The surface this antibody Fv covers is a mostly helical stretch, with an adjoining glycine-rich loop, on the Stress responsive A/B Barrel Domain protein from Pacificibacter. All structures and binding outcomes here are computed predictions, with no experiment behind them.

Target sequence: MIIHSVYCAIRAETEQKKIDAVFAKLEKLVTVCDGLLSFQTGPNIDLEHKSQKFTHGFVMKFDSQSALEAYAVHPDHIAAGGDLVAICEGGGDGIMVFDLAV

Starting Fv: VH: QVQLQQPGAELVKPGASVRLSCKASGYISTFSINYWVRQRPGQGLQSIGGIIILNDETNFNERFKTKATLTVDKSSSIAYLQLNSLTSEDSAVYYCTRRPVFFFSPDDDYWGQGTLVTVSA VL: DIQMTQTTSSLSASLGDRVTISCRASQDVGFQLNWYQQKPDGTVKLLIYYIPFLASGVSSRFSGSGSGTDYSLTIKNLEQEDIATYFCQQLQVIPTTFGGGTKLEIK

Co-folded model of the target and the binder:
């Protein structure tokens, strides 16, 4: 199983509606990508004050590395990923990814 | 520094087909899409379409759907553009470009030098 | 396909000038807009990506701005090396599309 964790430094001026729309697009991928098992997101409560600029994020679970690879090139993921990059501080530099094999 | 390598020129006759190649000089991830761009003499850049290296999935600008075919040889990492039923309207420079399918970065936006296609009787 | 319009096809300016090149999209492209420089020899270089981010190694004399459907590239303190054609490209919707280009000449 692969745990795909993505953390984002969202541009300060970004409207909440736009953030919600991007995350809704990402969540919808659960219904179209085979082997994508779940999508989870929520407020960053950051009890230890260690998140730095990464104010937002989500976690996806994949049943296999092959499922993650198929997701990576899926047209709907490419579109949603572009939308995410566009609202991030520094574009792609505002995105941190961990892919943990468990 | 990785570069996309294209033949300099191709001379072809009207009605023929031509296949243009695009080879990376080093490693570029298979999680990338190879785009083709046309530029007619004195004109702007026109997107033709793209192909995802990993799975051969293609997309096309509408005007090129019947004109162009995109393929990739994964073993050699060479992308190909085939142009069919050539006319003088197809005389242009054809660029290949490559970028990641996600996490766009300017350092990963590669462009070839272009291939000059001349369609002449 | 999203249509990208650069209404100014050519522009003449003097060394040291500040110029602004406009680009309009047929729909909101959500900051997913790049600017490219094409030199007279045909080489293409990324200048600005995903407005307003400056590409690596590009002079801070270049800047991008805009939102929604209206975007611009600004070049300040024009230099001889800035003689080129400038293209916008939207990346929000596949297939991606380019503007018609704006040729910059130095008087």
């Amino acid at each position: 199983m692969i745990i795909h964790s993505v953390y984002c430094a969202i541009r300060a001026e970004t409207e909440q509606k736009k953030i919600d729309a991007v995350f809704a697009k990402l969540e919808k991928l659960v219904t179209v990508c085979d082997g994508l098992l779940s999508f989870q997101t929520g407020p960053n409560i950051d009890l230890e004050h260690k998140s730095q600029k990464f104010t937002h994020g989500f976690v996806m679970k994949f049943d296999s590395q092959s499922a993650l690879e198929a997701y990576a090139v899926h047209p709907d993921h490419i579109a949603a990923g572009g939308d995410l990059v566009a609202i991030c501080e520094g574009g792609g530099d505002g995105i941190m990814v961990f892919d943990l094999a468990v | 520094q990785v570069q996309l390598q294209q033949p300099g020129a191709e001379l072809v006759k009207p009605g023929a087909s031509v296949r243009l190649s695009c080879k990376a000089s080093g490693y570029i991830s298979t999680f990338s899409i190879n785009y083709w761009v046309r530029q007619r003499p004195g004109q702007g850049l026109q997107s033709i379409g793209g192909i995802i290296i990993l799975n051969d999935e293609t997309n096309f600008n509408e005007r090129f759907k019947t004109k162009a075919t995109l393929t990739v040889d994964k073993s050699s990492s060479i992308a190909y553009l085939q142009l069919n039923s050539l006319t003088s309207e197809d005389s242009a420079v054809y660029y290949c470009t490559r970028r990641p399918v996600f996490f766009f970065s300017p350092d990963d936006d590669y462009w070839g030098q272009g291939t000059l296609v001349t369609v002449s009787a | 396909d999203i249509q990208m319009t650069q209404t100014t096809s050519s522009l003449s300016a003097s060394l040291g000038d500040r110029v602004t090149i406009s680009c309009r999209a047929s729909q909101d492209v959500g900051f997913q807009l790049n600017w490219y420089q094409q030199k007279p020899d045909g080489t293409v270089k990324l200048l600005i990506y995903y407005i307003p981010f400056l590409a690596s190694g590009v002079s801070s004399r270049f800047s991008g701005s805009g939102s929604g459907t209206d975007y611009s590239l600004t070049i300040k303190n024009l230099e001889q090396e800035d003689i080129a054609t400038y293209f916008c490209q939207q990346l929000q919707v596949i297939p991606t599309t380019f503007g018609g280009g704006t040729k910059l000449e130095i008087k």

Numbering is sequential along each chain and follows no antibody scheme. Binder residues are marked heavy or light, and the rest belong to the target.

At the start, the heavy loops lie against target E69, A72, V73, H77 and I78 and reach I95 and V97. The light loops cover G82 to A86, along with R11, G90 and G91. Each mutant is built on and compared with the reference, meaning the best design so far.

Mutant 1, heavy F103→P + light Q32→R, is predicted to weaken binding. In the reference, heavy F103 rests on I95 and V97, while light Q32 sits against G82 and hydrogen-bonds to D83. The mutant has no reliable placement on the target, so its contacts cannot explain the loss. Neither edit is kept.

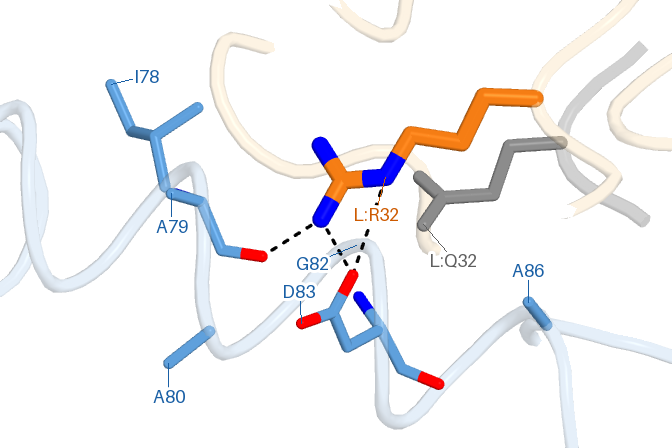
Light Q32→R near target A79, G82 and D83, with the old side chain gray, the new one orange and target residues blue. Dashes in these pictures mark polar contacts in a single prediction; the discussion ignores those that don't recur across predictions.

Mutant 2, light F31→N + light Y50→L, is computed to be neutral. Light Y50 in CDR-L2 lies across G82, V85 and A86, whereas leucine only grazes R11, V85 and G91. Light position 31 is marginal before and after. New contacts elsewhere, including a hydrogen bond from light Y49 to the G90 backbone, may offset the lost packing. The reference stays.

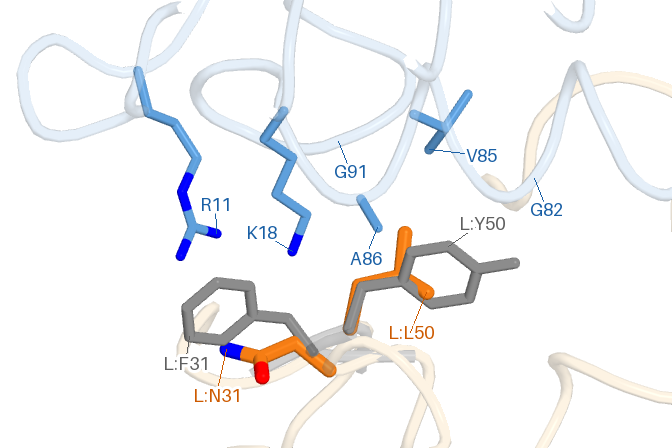
Light Y50→L and light F31→N among target R11, K18, G82, V85 and A86.

Mutant 3, light Q32→R + light P52→I, is predicted to strengthen binding. In CDR-L1, glutamine's hydrogen bond to D83 gives way to a salt bridge, and the longer arginine also hydrogen-bonds to the A79 backbone. Light position 52 loses a faint touch on R11, and light Y49 gains a hydrogen bond to the G92 backbone. Charge pairing is a plausible cause, though the edits are not tested separately. Both enter the reference.

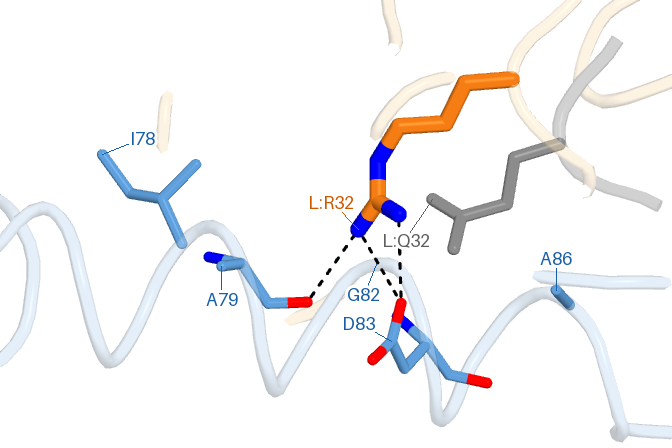
Light Q32→R beside target A79, G82 and D83.

Mutant 4, heavy L54→S + light F31→L, is computed to be unfavorable. Heavy L54 in CDR-H2 packs against V73, which serine hardly reaches. Light F31 contacts K18 and A86, and leucine retains only A86. Both edits shrink a nonpolar contact, so either could be responsible, and both are dropped.

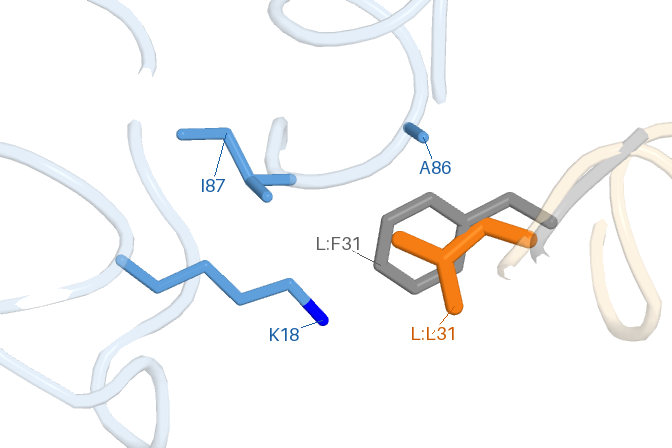
Light F31→L with target K18, A86 and I87.

With mutant 5, heavy F31→N + light R32→E, binding is predicted to weaken sharply. No dependable complex emerges. Glutamate would put a negative charge beside D83 in place of the salt bridge, and asparagine removes the CDR-H1 ring from E69 and A72. Repulsion is a reasonable suspect, but lost packing may contribute. The reference is unchanged.

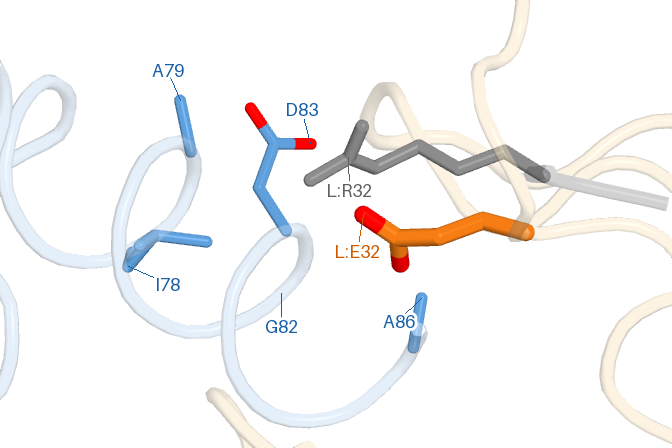
Light R32→E near target A79, G82 and D83.

Mutant 6, heavy F103→P + heavy P106→F, is computed to be favorable and becomes the reference. Heavy F103 by now only brushes H77 and V97, whereas proline nestles against H77, I78 and G81. Heavy position 106 goes from skimming V85 to having no consistent contact. Proline restricts the backbone, so relocating it may reshape CDR-H3 to fit the helix. Both edits of mutant 1 are now present, which suggests that their effect depends on the surrounding sequence.

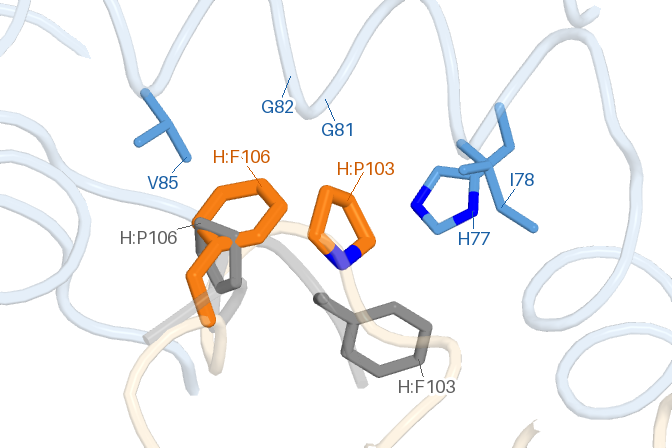
Heavy F103→P and heavy P106→F near target H77, I78, G81 and V85, with the old binder laid onto the new pose.

Mutant 7, heavy P103→K + light F53→Y, is computed to be strongly unfavorable and is discarded. Lysine puts a flexible, charged chain where proline fits the helix. Tyrosine adds a hydroxyl to a ring lying on A86, G90 and G91, where room may be scarce. Both explanations are guesses, since the mutant cannot be placed with confidence.

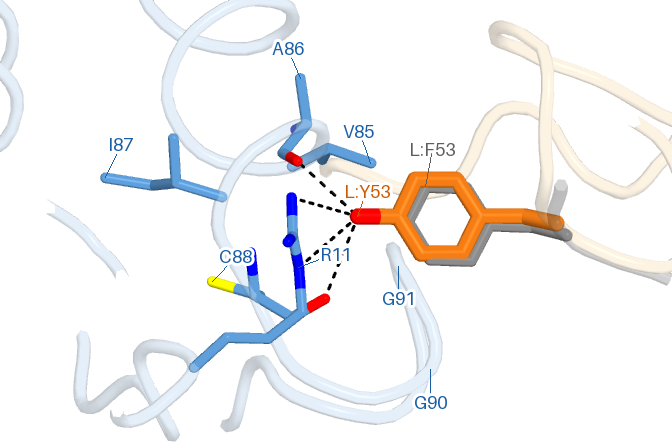
Light F53→Y beside target A86, G90 and G91.

For mutant 8, heavy F31→D + light F31→I, the prediction is much weaker binding, with no trustworthy pose. Heavy F31 leans on E69, so aspartate would bring like charges together. Light F31 now covers G82, D83 and A86, a patch that may suit a flat ring better than branched isoleucine. The reference stands.

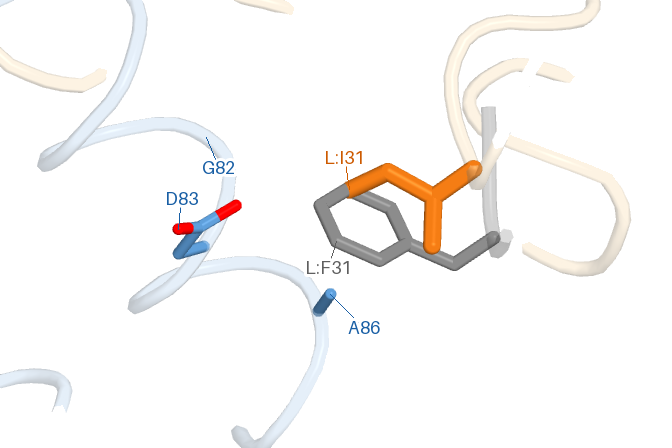
Light F31→I with target G82, D83 and A86.

Mutant 9, heavy V101→I + light R32→H, leaves predicted binding about the same. Isoleucine keeps V73 and adds I78. Histidine keeps the A79 backbone bond, packs against A79 and G82, and trades the D83 salt bridge for a hydrogen bond. Some contacts disappear elsewhere, including the bond from light Y49 to G92, so gains and losses may cancel. The edits are not carried forward.

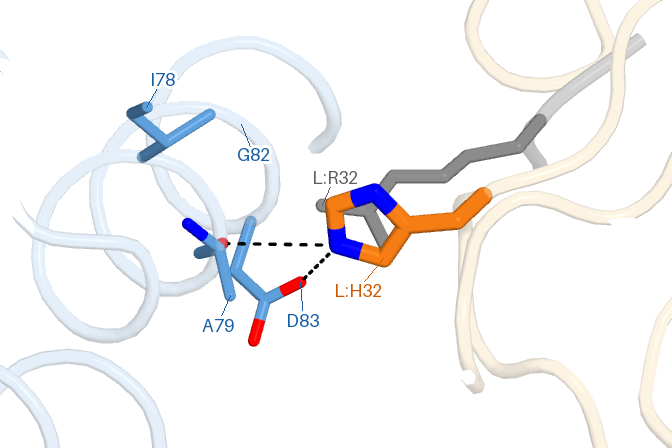
Light R32→H beside target A79, G82 and D83.

Mutant 10, heavy F104→K + light Y49→R, is predicted to weaken binding greatly. Heavy F104 occupies a nonpolar pocket formed by V6, G81, L84, V85, I95 and V97, where burying a charge would probably be costly. The framework edit also removes the tyrosine that bonds to G92. There is no credible complex to help apportion the loss, and the reference is retained.

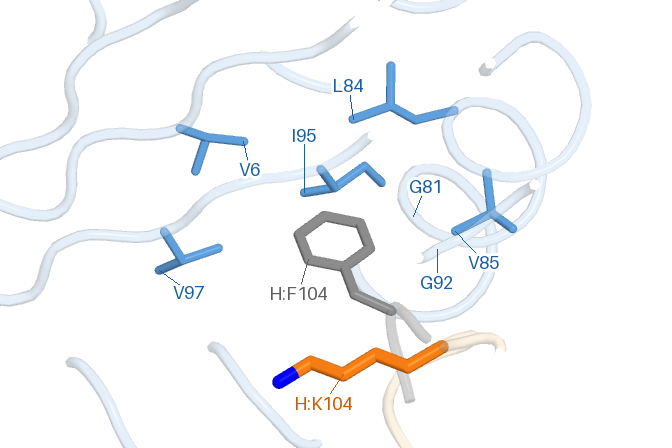
Heavy F104→K among target V6, L84, V85, I95 and V97.

Mutant 11, heavy F31→R + heavy F104→M, is computed to be unfavorable and is set aside. Arginine keeps contact with E69 and adds A72, though without a salt bridge. Methionine gives up the pocket and only glances off V85. That loss may outweigh new packing by heavy L54 on V73 and heavy V101 on I78, but the arginine could also be at fault.

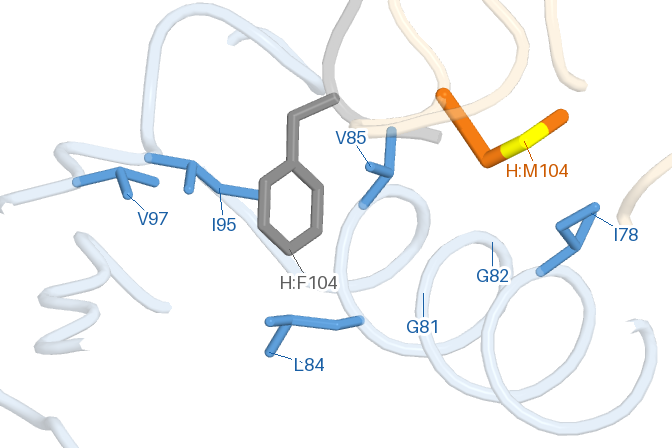
Heavy F104→M near target G81, L84, V85, I95 and V97.

Mutant 12, heavy F104→S + light G30→D, is predicted to strengthen binding, and both edits join the reference. Serine retains only I95 from the pocket, and light position 30 has no stable contact either way. Heavy L54 gains E69 and V73, and heavy V101 gains A72, while heavy F102 loses A72 and heavy P103 loses H77. These contacts do not clearly explain the improvement. A small residue may let the loop settle differently, and an emptied pocket cannot alone account for mutants 10 and 11.

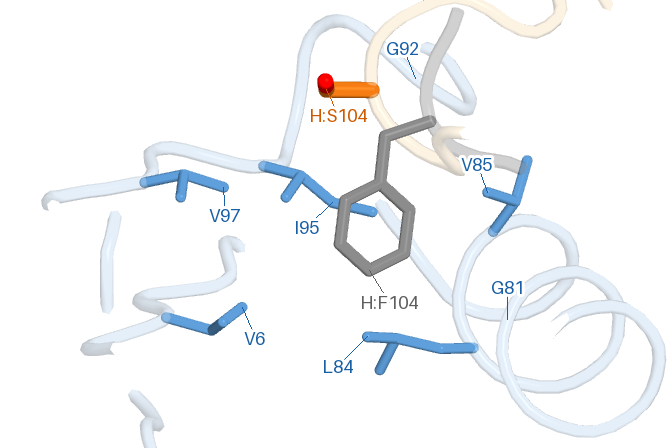
Heavy F104→S among target V6, L84, V85, I95 and V97.

Mutant 13, heavy R99→Q + light F31→G, is computed to be highly unfavorable. Glycine forfeits the ring's packing on G82, D83 and A86, while light F53 comes off A86 and heavy V101 off A72. The missing ring is the visible explanation, although heavy R99, which like its replacement makes no lasting target contact, could be supporting CDR-H3. Neither edit is adopted.

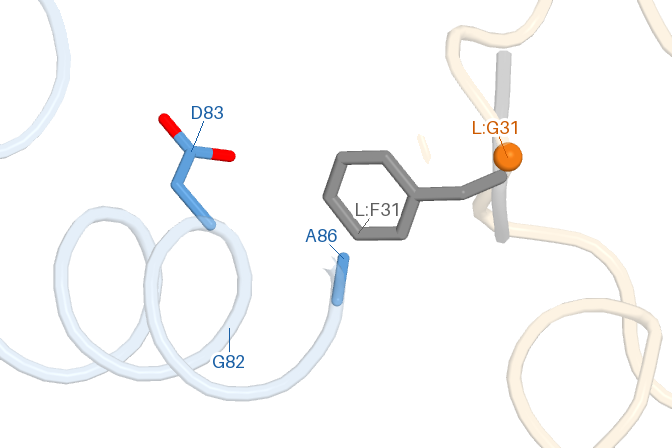
Light F31→G beside target G82, D83 and A86.

In mutant 14, light Y49→K + light F53→L, the edits are predicted to weaken binding severely, and no convincing pose results. Light Y49 bonds to the G92 backbone, and light F53 lies over A86, G90 and G91. Glycines leave the backbone exposed to flat rings, so losing both aromatics plausibly undoes the fit to this loop. The reference holds.

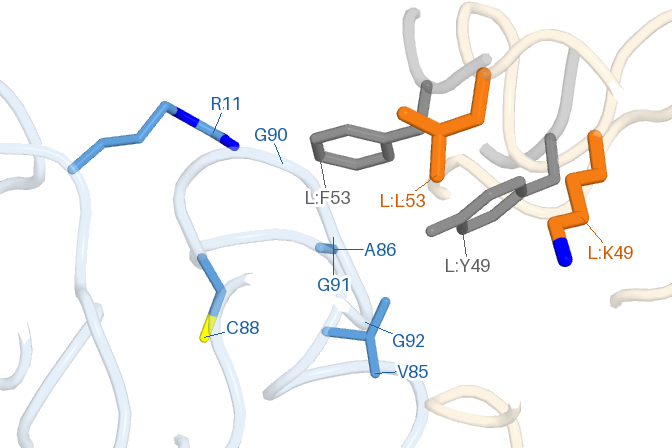
Light F53→L and light Y49→K near target A86, G90, G91 and G92.

Mutant 15, heavy F106→H + light Y49→F, is computed to be unfavorable and is not kept. Heavy F106 packs against G82 and V85 in this reference, whereas histidine hydrogen-bonds to D93. Light F49, lacking the hydroxyl, rests on G91 without the G92 bond. The pose shifts, bringing heavy N55 and heavy F102 new contacts but taking heavy F31 off E69, heavy I52 off V73 and heavy V101 off A72. The new hydrogen bonds apparently do not repay these losses.

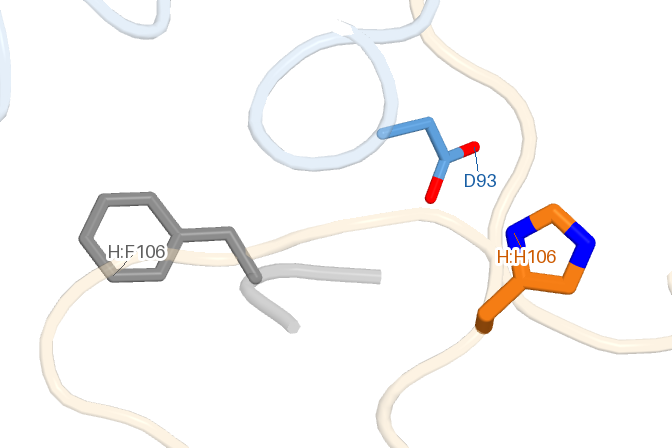
Heavy F106→H beside target D93, with the old binder laid onto the new pose.

The best design overall is mutant 12, which carries heavy F103→P + heavy F104→S + heavy P106→F + light G30→D + light Q32→R + light P52→I. It is predicted to bind far more strongly than the start, with a confidently modelled interface.

Final Fv: VH: QVQLQQPGAELVKPGASVRLSCKASGYISTFSINYWVRQRPGQGLQSIGGIIILNDETNFNERFKTKATLTVDKSSSIAYLQLNSLTSEDSAVYYCTRRPVFPSSFDDDYWGQGTLVTVSA VL: DIQMTQTTSSLSASLGDRVTISCRASQDVDFRLNWYQQKPDGTVKLLIYYIIFLASGVSSRFSGSGSGTDYSLTIKNLEQEDIATYFCQQLQVIPTTFGGGTKLEIK

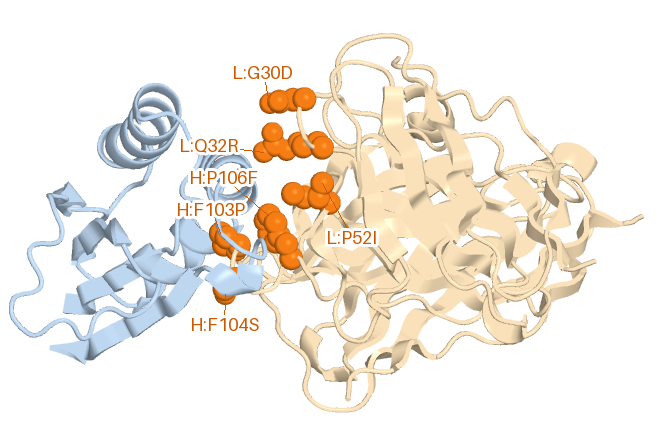
The whole final complex, with the target pale blue, the binder pale orange and side chains that differ from the start as orange spheres.

Against this target, the predictions favor aromatic rings over the small residues from G82 to G91, supplied by light F31, light Y50, light F53 and heavy F106. They also favor tyrosine at light 49 to bond with the G92 backbone, and a hydrogen-bond donor at light 32 that reaches both A79 and D83. Arginine serves there, and histidine is comparable in the one pairing tried. The patch from E69 to I78 suits nonpolar packing by heavy F31, heavy I52, heavy L54 and heavy V101. In CDR-H3, the preferred combination has proline at heavy 103 and a small serine at heavy 104.

The predictions argue against acidic side chains facing E69 or D83, long positive ones at heavy 103, heavy 104 or light 49, and trimming light F31 once it packs on the helix. Every mutant changes two residues, so each of these preferences is an inference from paired edits.